A tryptophan on a helix, in a site rich in lysines and arginines, is the landmark of this target, a 4'-phosphopantetheinyl transferase domain-containing protein from Pedobacter.

The target sequence, which may be one domain of the protein: MLGNDIVDLDLAKIQSNWRRKNYLDKIFTTEEQLLISSAKRPDEMVWLLWSMKESAYKIYNRKTGIRNFAPKSLNCTIYPNNDQIKGTVSIDNDTYFTKSDIQLQYIHTIAAPIYGKLEKIKVTIYQSPNHPGDYRSTKPGCVSHHGQYLALVY

The starting design, a 72-residue minibinder: MTEAEIKALAREYVKERGMDKQYGPDAKMEVTVIDVDNDDGDALVYVSWSYPDDDDDDDYMVGEVVFFIDLN

All structures and binding effects here are computed, not measured, and may be mistaken. Each variant is made from the parent sequence, the best design up to that point, and compared with it. Mutated positions are always the binder's.

## Position 66

What does V to A at position 66 do? This valine, on the binder's third strand, rests against target I27 and W50.

Predicted affinity is about the same, and the parent sequence stays. Alanine still reaches W50 but loses I27, a contact that seems dispensable here.

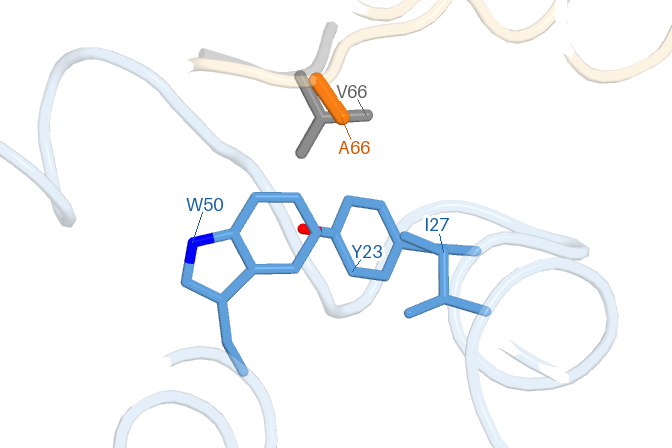
V to A at position 66, with the old side chain gray, the new one orange, and target Y23, I27 and W50 blue. These views use one predicted model apiece and draw its polar contacts as dashes; some don't hold up in repeat predictions, and the text doesn't count them.

## Positions 23 and 46

What follows from Y to S at position 23 with Y to T at position 46? Binder Y23, in a loop, lies against target H145 and hydrogen-bonds to its backbone. Binder Y46, on the second strand, touches target W50, E54 and F69 and hydrogen-bonds to E54.

The variant ranks lower and is dropped. Serine only grazes H145, and threonine keeps just F69. The shorter side chains probably cannot replace the rings or reach the same hydrogen-bond partners, though either mutation could be responsible.

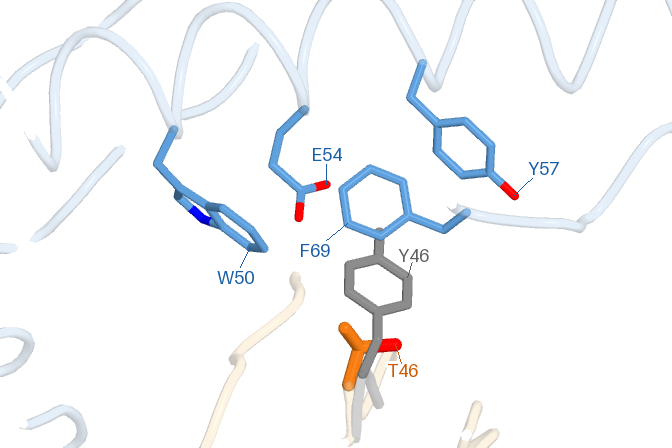
Y to T at position 46, with target W50, E54, Y57 and F69.

## Positions 44, 55 and 68

How does the binder take L to E at position 44, D to W at position 55 and F to E at position 68? The leucine contacts target K26 and I27, the aspartate forms a salt bridge with target K139, and the phenylalanine lies against target R20, Y23 and K26.

It ranks far lower, and the mutations are discarded. No reliable bound arrangement emerges, so new contacts cannot be read. Placing charges where nonpolar strand residues cover the target is one plausible cause.

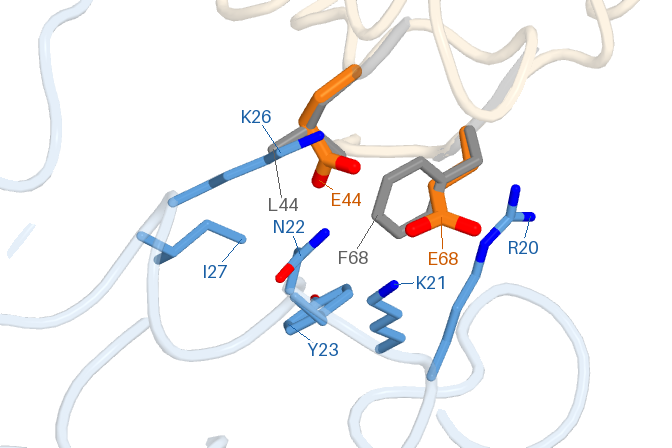
F to E at position 68 and L to E at position 44, overlaid on the parent's pose near target R20, Y23, K26 and I27.

## Position 30

Does E to G at position 30 matter? This first-strand glutamate only brushes target R67.

The ranking hardly moves, so glutamate stays. Glycine makes no lasting contact, while binder D56 gains a salt bridge to target R62. There was apparently little to lose.

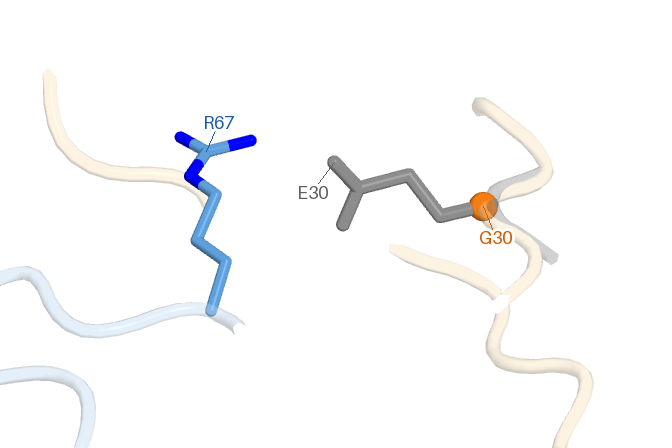
E to G at position 30, with target R67.

## Position 35

What comes of L in place of an acid, through D to L at position 35? The first-strand aspartate sits against target K26 and forms a salt bridge with it.

Predicted affinity decreases, and aspartate is retained. Leucine touches K26 but cannot pair with its charge, and binder L44 loses contact with that lysine. Binder D40 picks up a salt bridge to K26, which seems not to compensate.

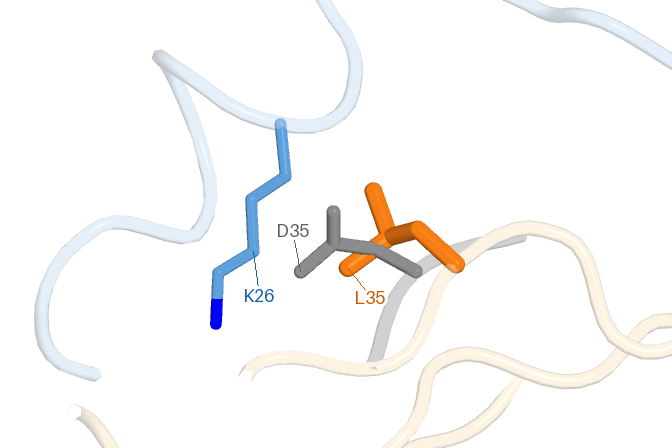
D to L at position 35, with target K26.

## Leucine at position 64

What is the effect of E to L at position 64? This third-strand glutamate presses against target E54, close to the like charges of both E54 and target D5.

The variant is predicted to bind more weakly and is set aside. Leucine still touches E54, but binder Y46 loses its contact and hydrogen bond with that residue. A branched nonpolar group may disturb this polar spot enough to outweigh any relief from repulsion.

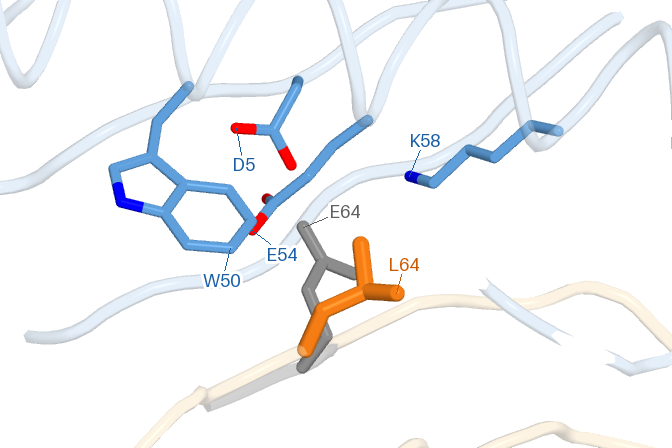
E to L at position 64, with target D5, W50, E54 and K58.

## Proline at position 64

What about E to P at position 64, replacing the same glutamate beside target D5 and E54?

It ranks about level with the parent sequence, which stays. Proline touches E54, and the backbone of binder M61 gains a hydrogen bond to target K58. Binder V62 now leans on target H145 but loses its backbone hydrogen bond there and its contact with target V143. Proline fits strands poorly, so distortion may cancel the benefit of removing the charge.

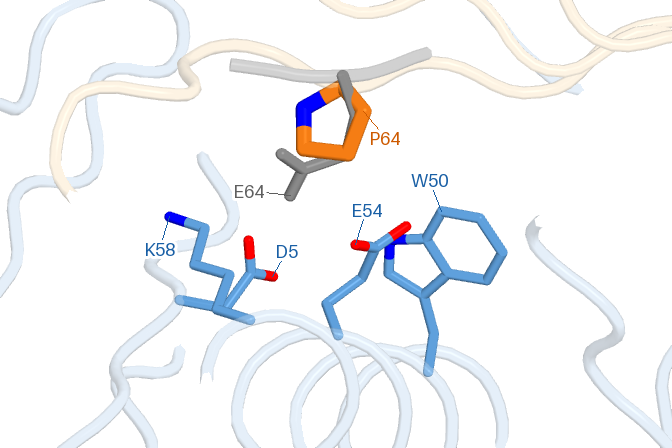
E to P at position 64, with target D5, W50, E54 and K58.

## Position 61

How does M to F at position 61 fare? The third-strand methionine lies against target Y57 and K58.

Predicted affinity is essentially unchanged, and the mutation is not kept. The ring contacts target K58 and N61, while binder V62 loses target V143. This looks like an even exchange of contacts.

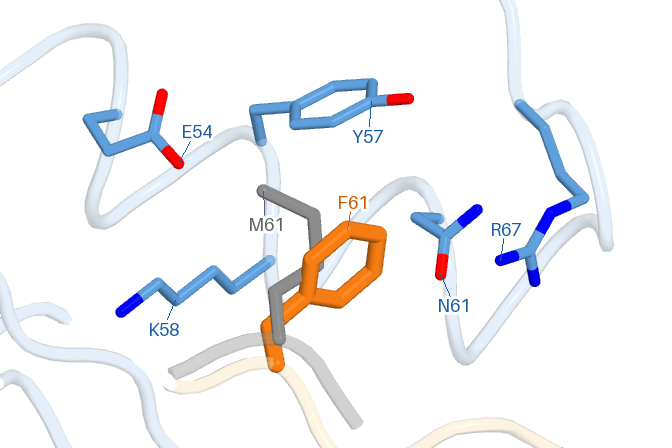
M to F at position 61, with target Y57, K58 and N61.

## Positions 22, 34 and 35

What happens with Q to N at position 22, I to G at position 34 and D to E at position 35? The glutamine touches target H145, the isoleucine touches target P71, and the aspartate pairs with target K26.

Together they rank lower and are left behind. Asparagine adds a hydrogen bond to H145, but glycine scarcely reaches target F69, and glutamate loses the K26 salt bridge. Binder Y46 also loses its hydrogen bond to target E54. The losses probably outweigh the gain, though no mutation can be singled out.

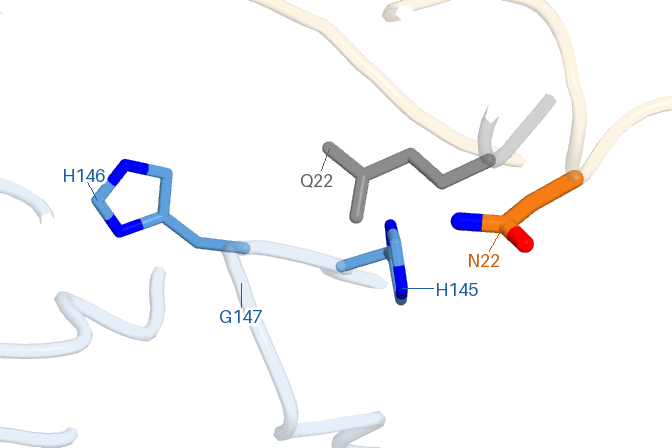
Q to N at position 22, with target H145, H146 and G147.

## Glycine at position 64

Where does E to G at position 64 lead? The parent's glutamate still touches target E54 and sits near target D5.

Predicted affinity increases, and this variant becomes the parent sequence. Glycine makes only faint contact with target W50 and E54, and binder M19 now meets target Q15. Leucine and proline also remove the charge, so the likely advantage is doing so without crowding the site or distorting the strand.

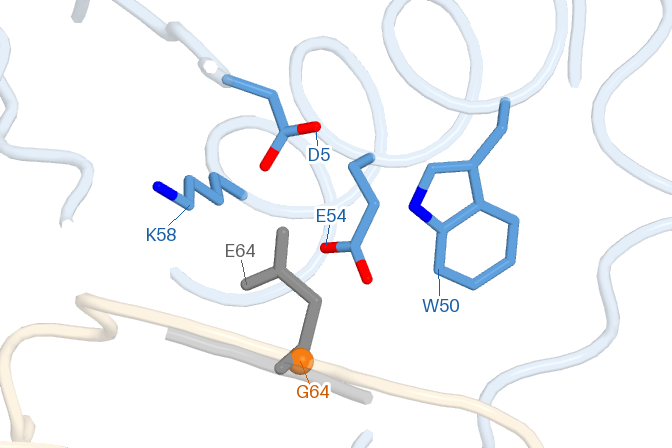
E to G at position 64, with target D5, W50, E54 and K58.

## Positions 53 and 61

What do D to F at position 53 and M to I at position 61 do together? The loop aspartate forms a salt bridge with target R62, and the methionine contacts target Y57 and K58.

The pair ranks higher, and both are carried forward. Phenylalanine only skims target P140. Isoleucine keeps the methionine's contacts, adds target N61 and makes a backbone hydrogen bond to K58, while binder Y46 gains Y57. Isoleucine's preference for strands may help, but its share cannot be separated from the phenylalanine's.

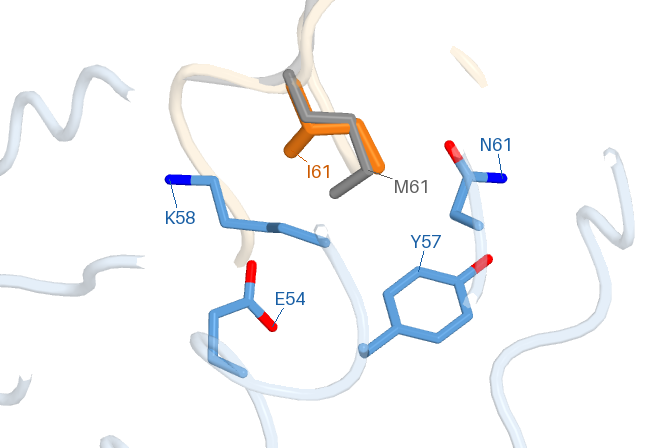
M to I at position 61, with target E54, Y57, K58 and N61.

## Position 68

Does F to H at position 68 change anything? The third-strand phenylalanine rests on target R20, Y23 and K26.

This variant is predicted to bind more tightly and takes over as the parent sequence. Histidine keeps R20 and Y23 and hydrogen-bonds to the backbone of target K21, while binder D37 gains a hydrogen bond to target N22. A ring that can both pack and hydrogen-bond seems to suit this junction of loop and helix.

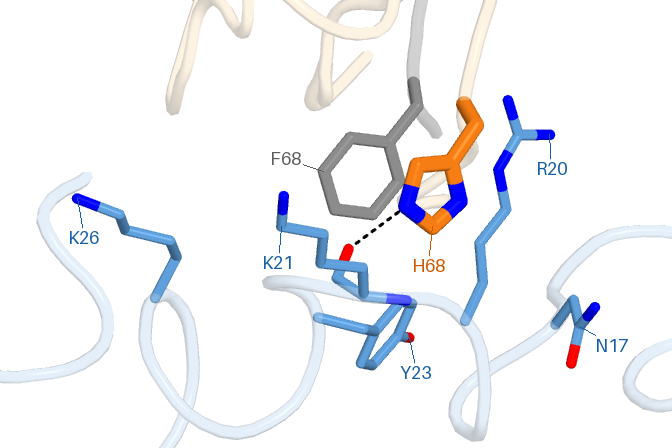
F to H at position 68, with target R20, K21, Y23 and K26.

## Position 66 revisited

How does V to A at position 66 behave in this parent sequence? Valine now touches target Y23, I27 and W50, and its backbone hydrogen-bonds to target S16.

The ranking holds steady, and valine stays. Alanine gives up only I27, which probably explains the tolerance.

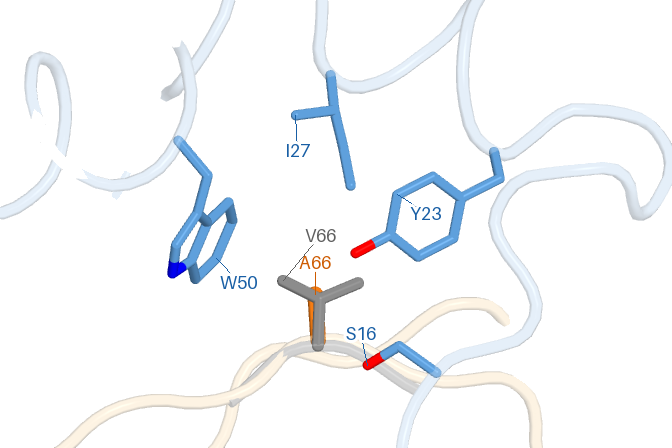
V to A at position 66, with target S16, Y23, I27 and W50.

## Positions 32, 42 and 60

What results from T to Q at position 32, D to N at position 42 and Y to R at position 60? The threonine lightly touches target R67, N68 and F69. The aspartate forms a salt bridge with target R20, and the tyrosine grazes target R62, R136 and V143.

Predicted affinity increases, and all three join the parent sequence. Glutamine lies against N68 and F69, hydrogen-bonding to N68 and the F69 backbone. Asparagine still touches R20, without the salt bridge. Arginine hydrogen-bonds to the backbone of target P140 and rests against R62 despite their like charges. The reach of the long polar side chains may explain the gain, though none of the mutations is tested alone.

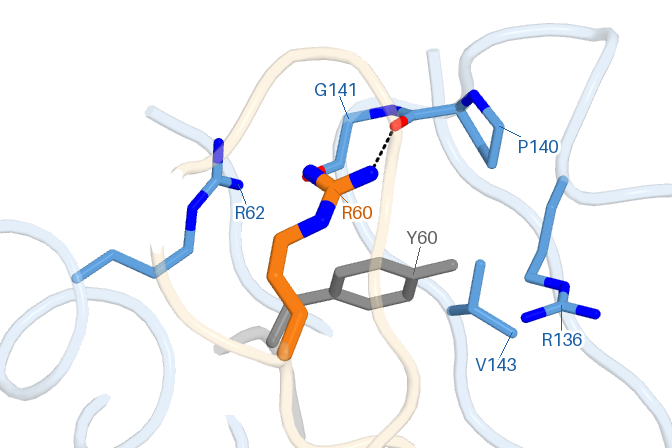
Y to R at position 60, with target R62, R136, P140 and V143.

## Positions 59 and 66

What if D to P at position 59 accompanies V to A at position 66? The loop aspartate's backbone hydrogen-bonds to target R67. The valine contacts target Y23, I27 and W50 and has a backbone hydrogen bond to target S16.

The variant ranks about the same, and neither mutation is adopted. Both hydrogen bonds survive, presumably because they depend little on the side chains. Alanine loses I27 and binder Y46 loses target Y57, at no evident net cost.

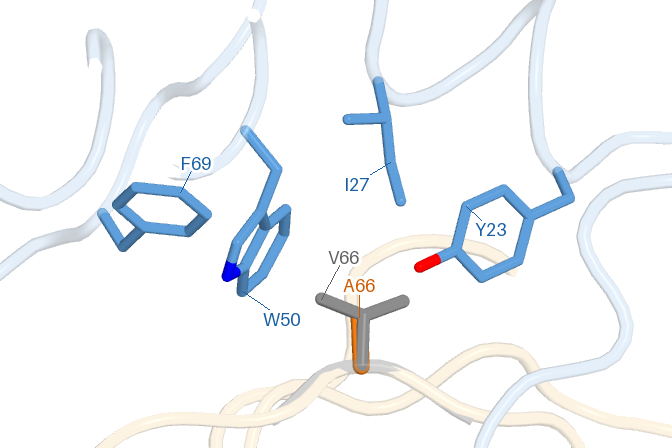
V to A at position 66, with target Y23, I27, W50 and F69.

## Position 51

How does the design respond to Y to V at position 51? This second-strand tyrosine lies against target R136.

It is predicted to bind more weakly, so tyrosine remains. Valine has no stable contact, and binder Q22 and Y23 lose hydrogen bonds to the backbone of target G147 and H145, respectively. A broad ring against the arginine may steady this whole end of the interface.

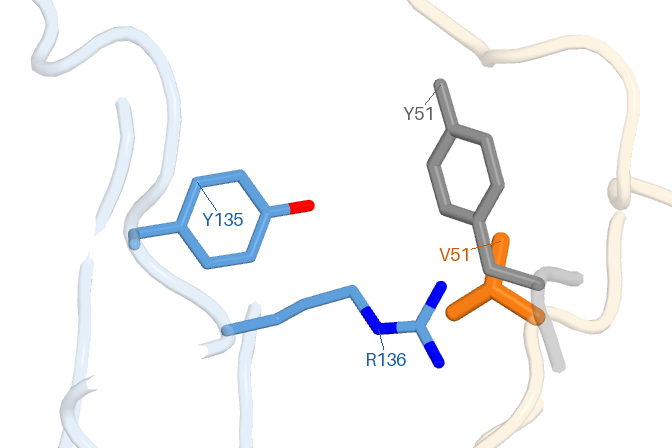
Y to V at position 51, with target Y135 and R136.

## Positions 3 and 34

What do E to D at position 3 and I to L at position 34 bring? The glutamate, on the binder's helix, has no regular target partner, and the isoleucine only brushes target K26, I27, F69 and P71.

Predicted affinity stays much the same, as does the parent sequence, which takes neither mutation. Aspartate also lacks a partner, and leucine's contacts remain faint. These conservative changes are probably too peripheral to matter.

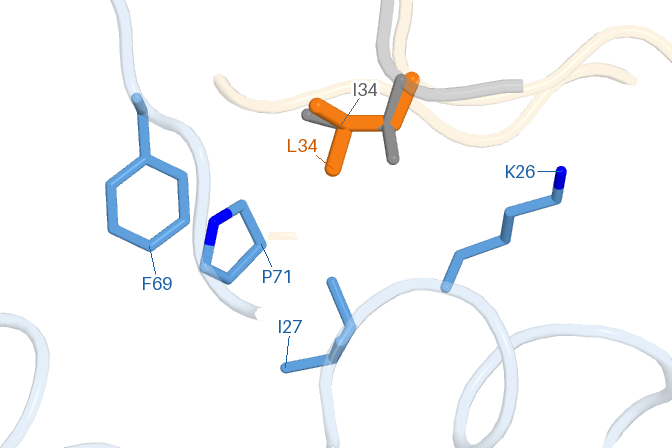
I to L at position 34, with target K26, I27, F69 and P71.

## Positions 26, 40 and 44

What is the outcome of D to F at position 26, D to G at position 40 and L to F at position 44? The two loop aspartates form salt bridges with target R136 and K21, respectively, and the leucine nestles against target Y23, K26 and I27.

The variant ranks lower and is not kept. Neither new loop residue holds a contact, and binder F44 trades target I27 for N22. Binder D37 and H68 also lose their links to target K21. Lost charge pairing is a likely cause, though the larger ring at position 44 may contribute.

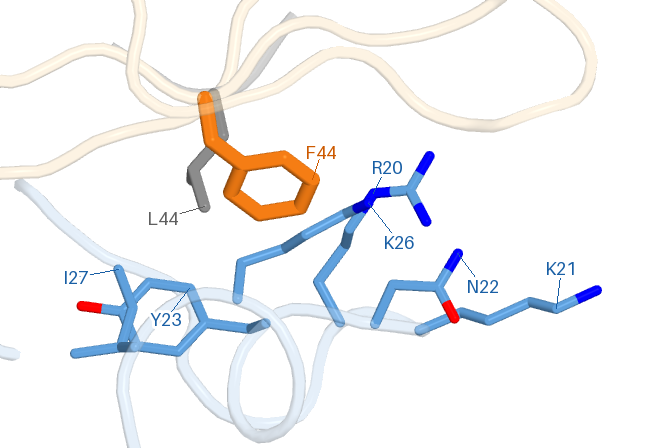
L to F at position 44, with target N22, Y23, K26 and I27.

## The resulting design

The best design carries T to Q at position 32, D to N at position 42, D to F at position 53, Y to R at position 60, M to I at position 61, E to G at position 64 and F to H at position 68. It ranks far higher than the start, and its interface is predicted with confidence.

Its sequence: MTEAEIKALAREYVKERGMDKQYGPDAKMEVQVIDVDNDDGNALVYVSWSYPFDDDDDDRIVGGVVFHIDLN

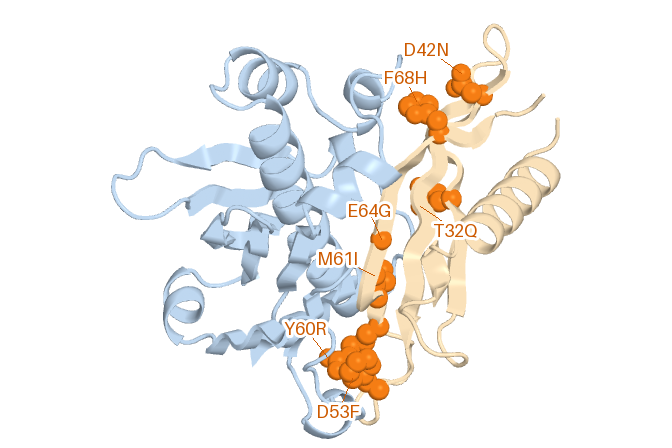
The final complex, with the target pale blue, the binder pale orange and the side chains that differ from the start as orange spheres.

## What does this target want from a binder?

The predictions favor strands that lay nonpolar and aromatic side chains on the target's helices: binder L44 on target Y23, K26 and I27, binder Y46 on target W50, E54, Y57 and F69, and binder I61 on target Y57 and K58. Position 66 accepts valine or alanine. Beside the target's acidic D5 and E54, glycine ranks best of the residues tried at position 64.

Around this center, they favor tyrosine at position 51 against target R136, histidine at position 68 near the target K21 backbone, and aspartate at position 35 paired with target K26. Binder Q22, Y23 and V62 hydrogen-bond to the backbone of target H145. Long polar side chains at positions 32 and 60 and acids at positions 26 and 40 have support only from combined mutations, as does isoleucine at position 61.

The predictions argue against glutamate or leucine at position 64, shrinking the tyrosines that lie firmly against the target, and putting acids at positions 44 and 68, though those acids are tested only together with a third mutation. They also favor preserving the salt bridges to target K21, K26 and R136, whereas those from binder positions 42 and 53 disappear in variants that rank higher.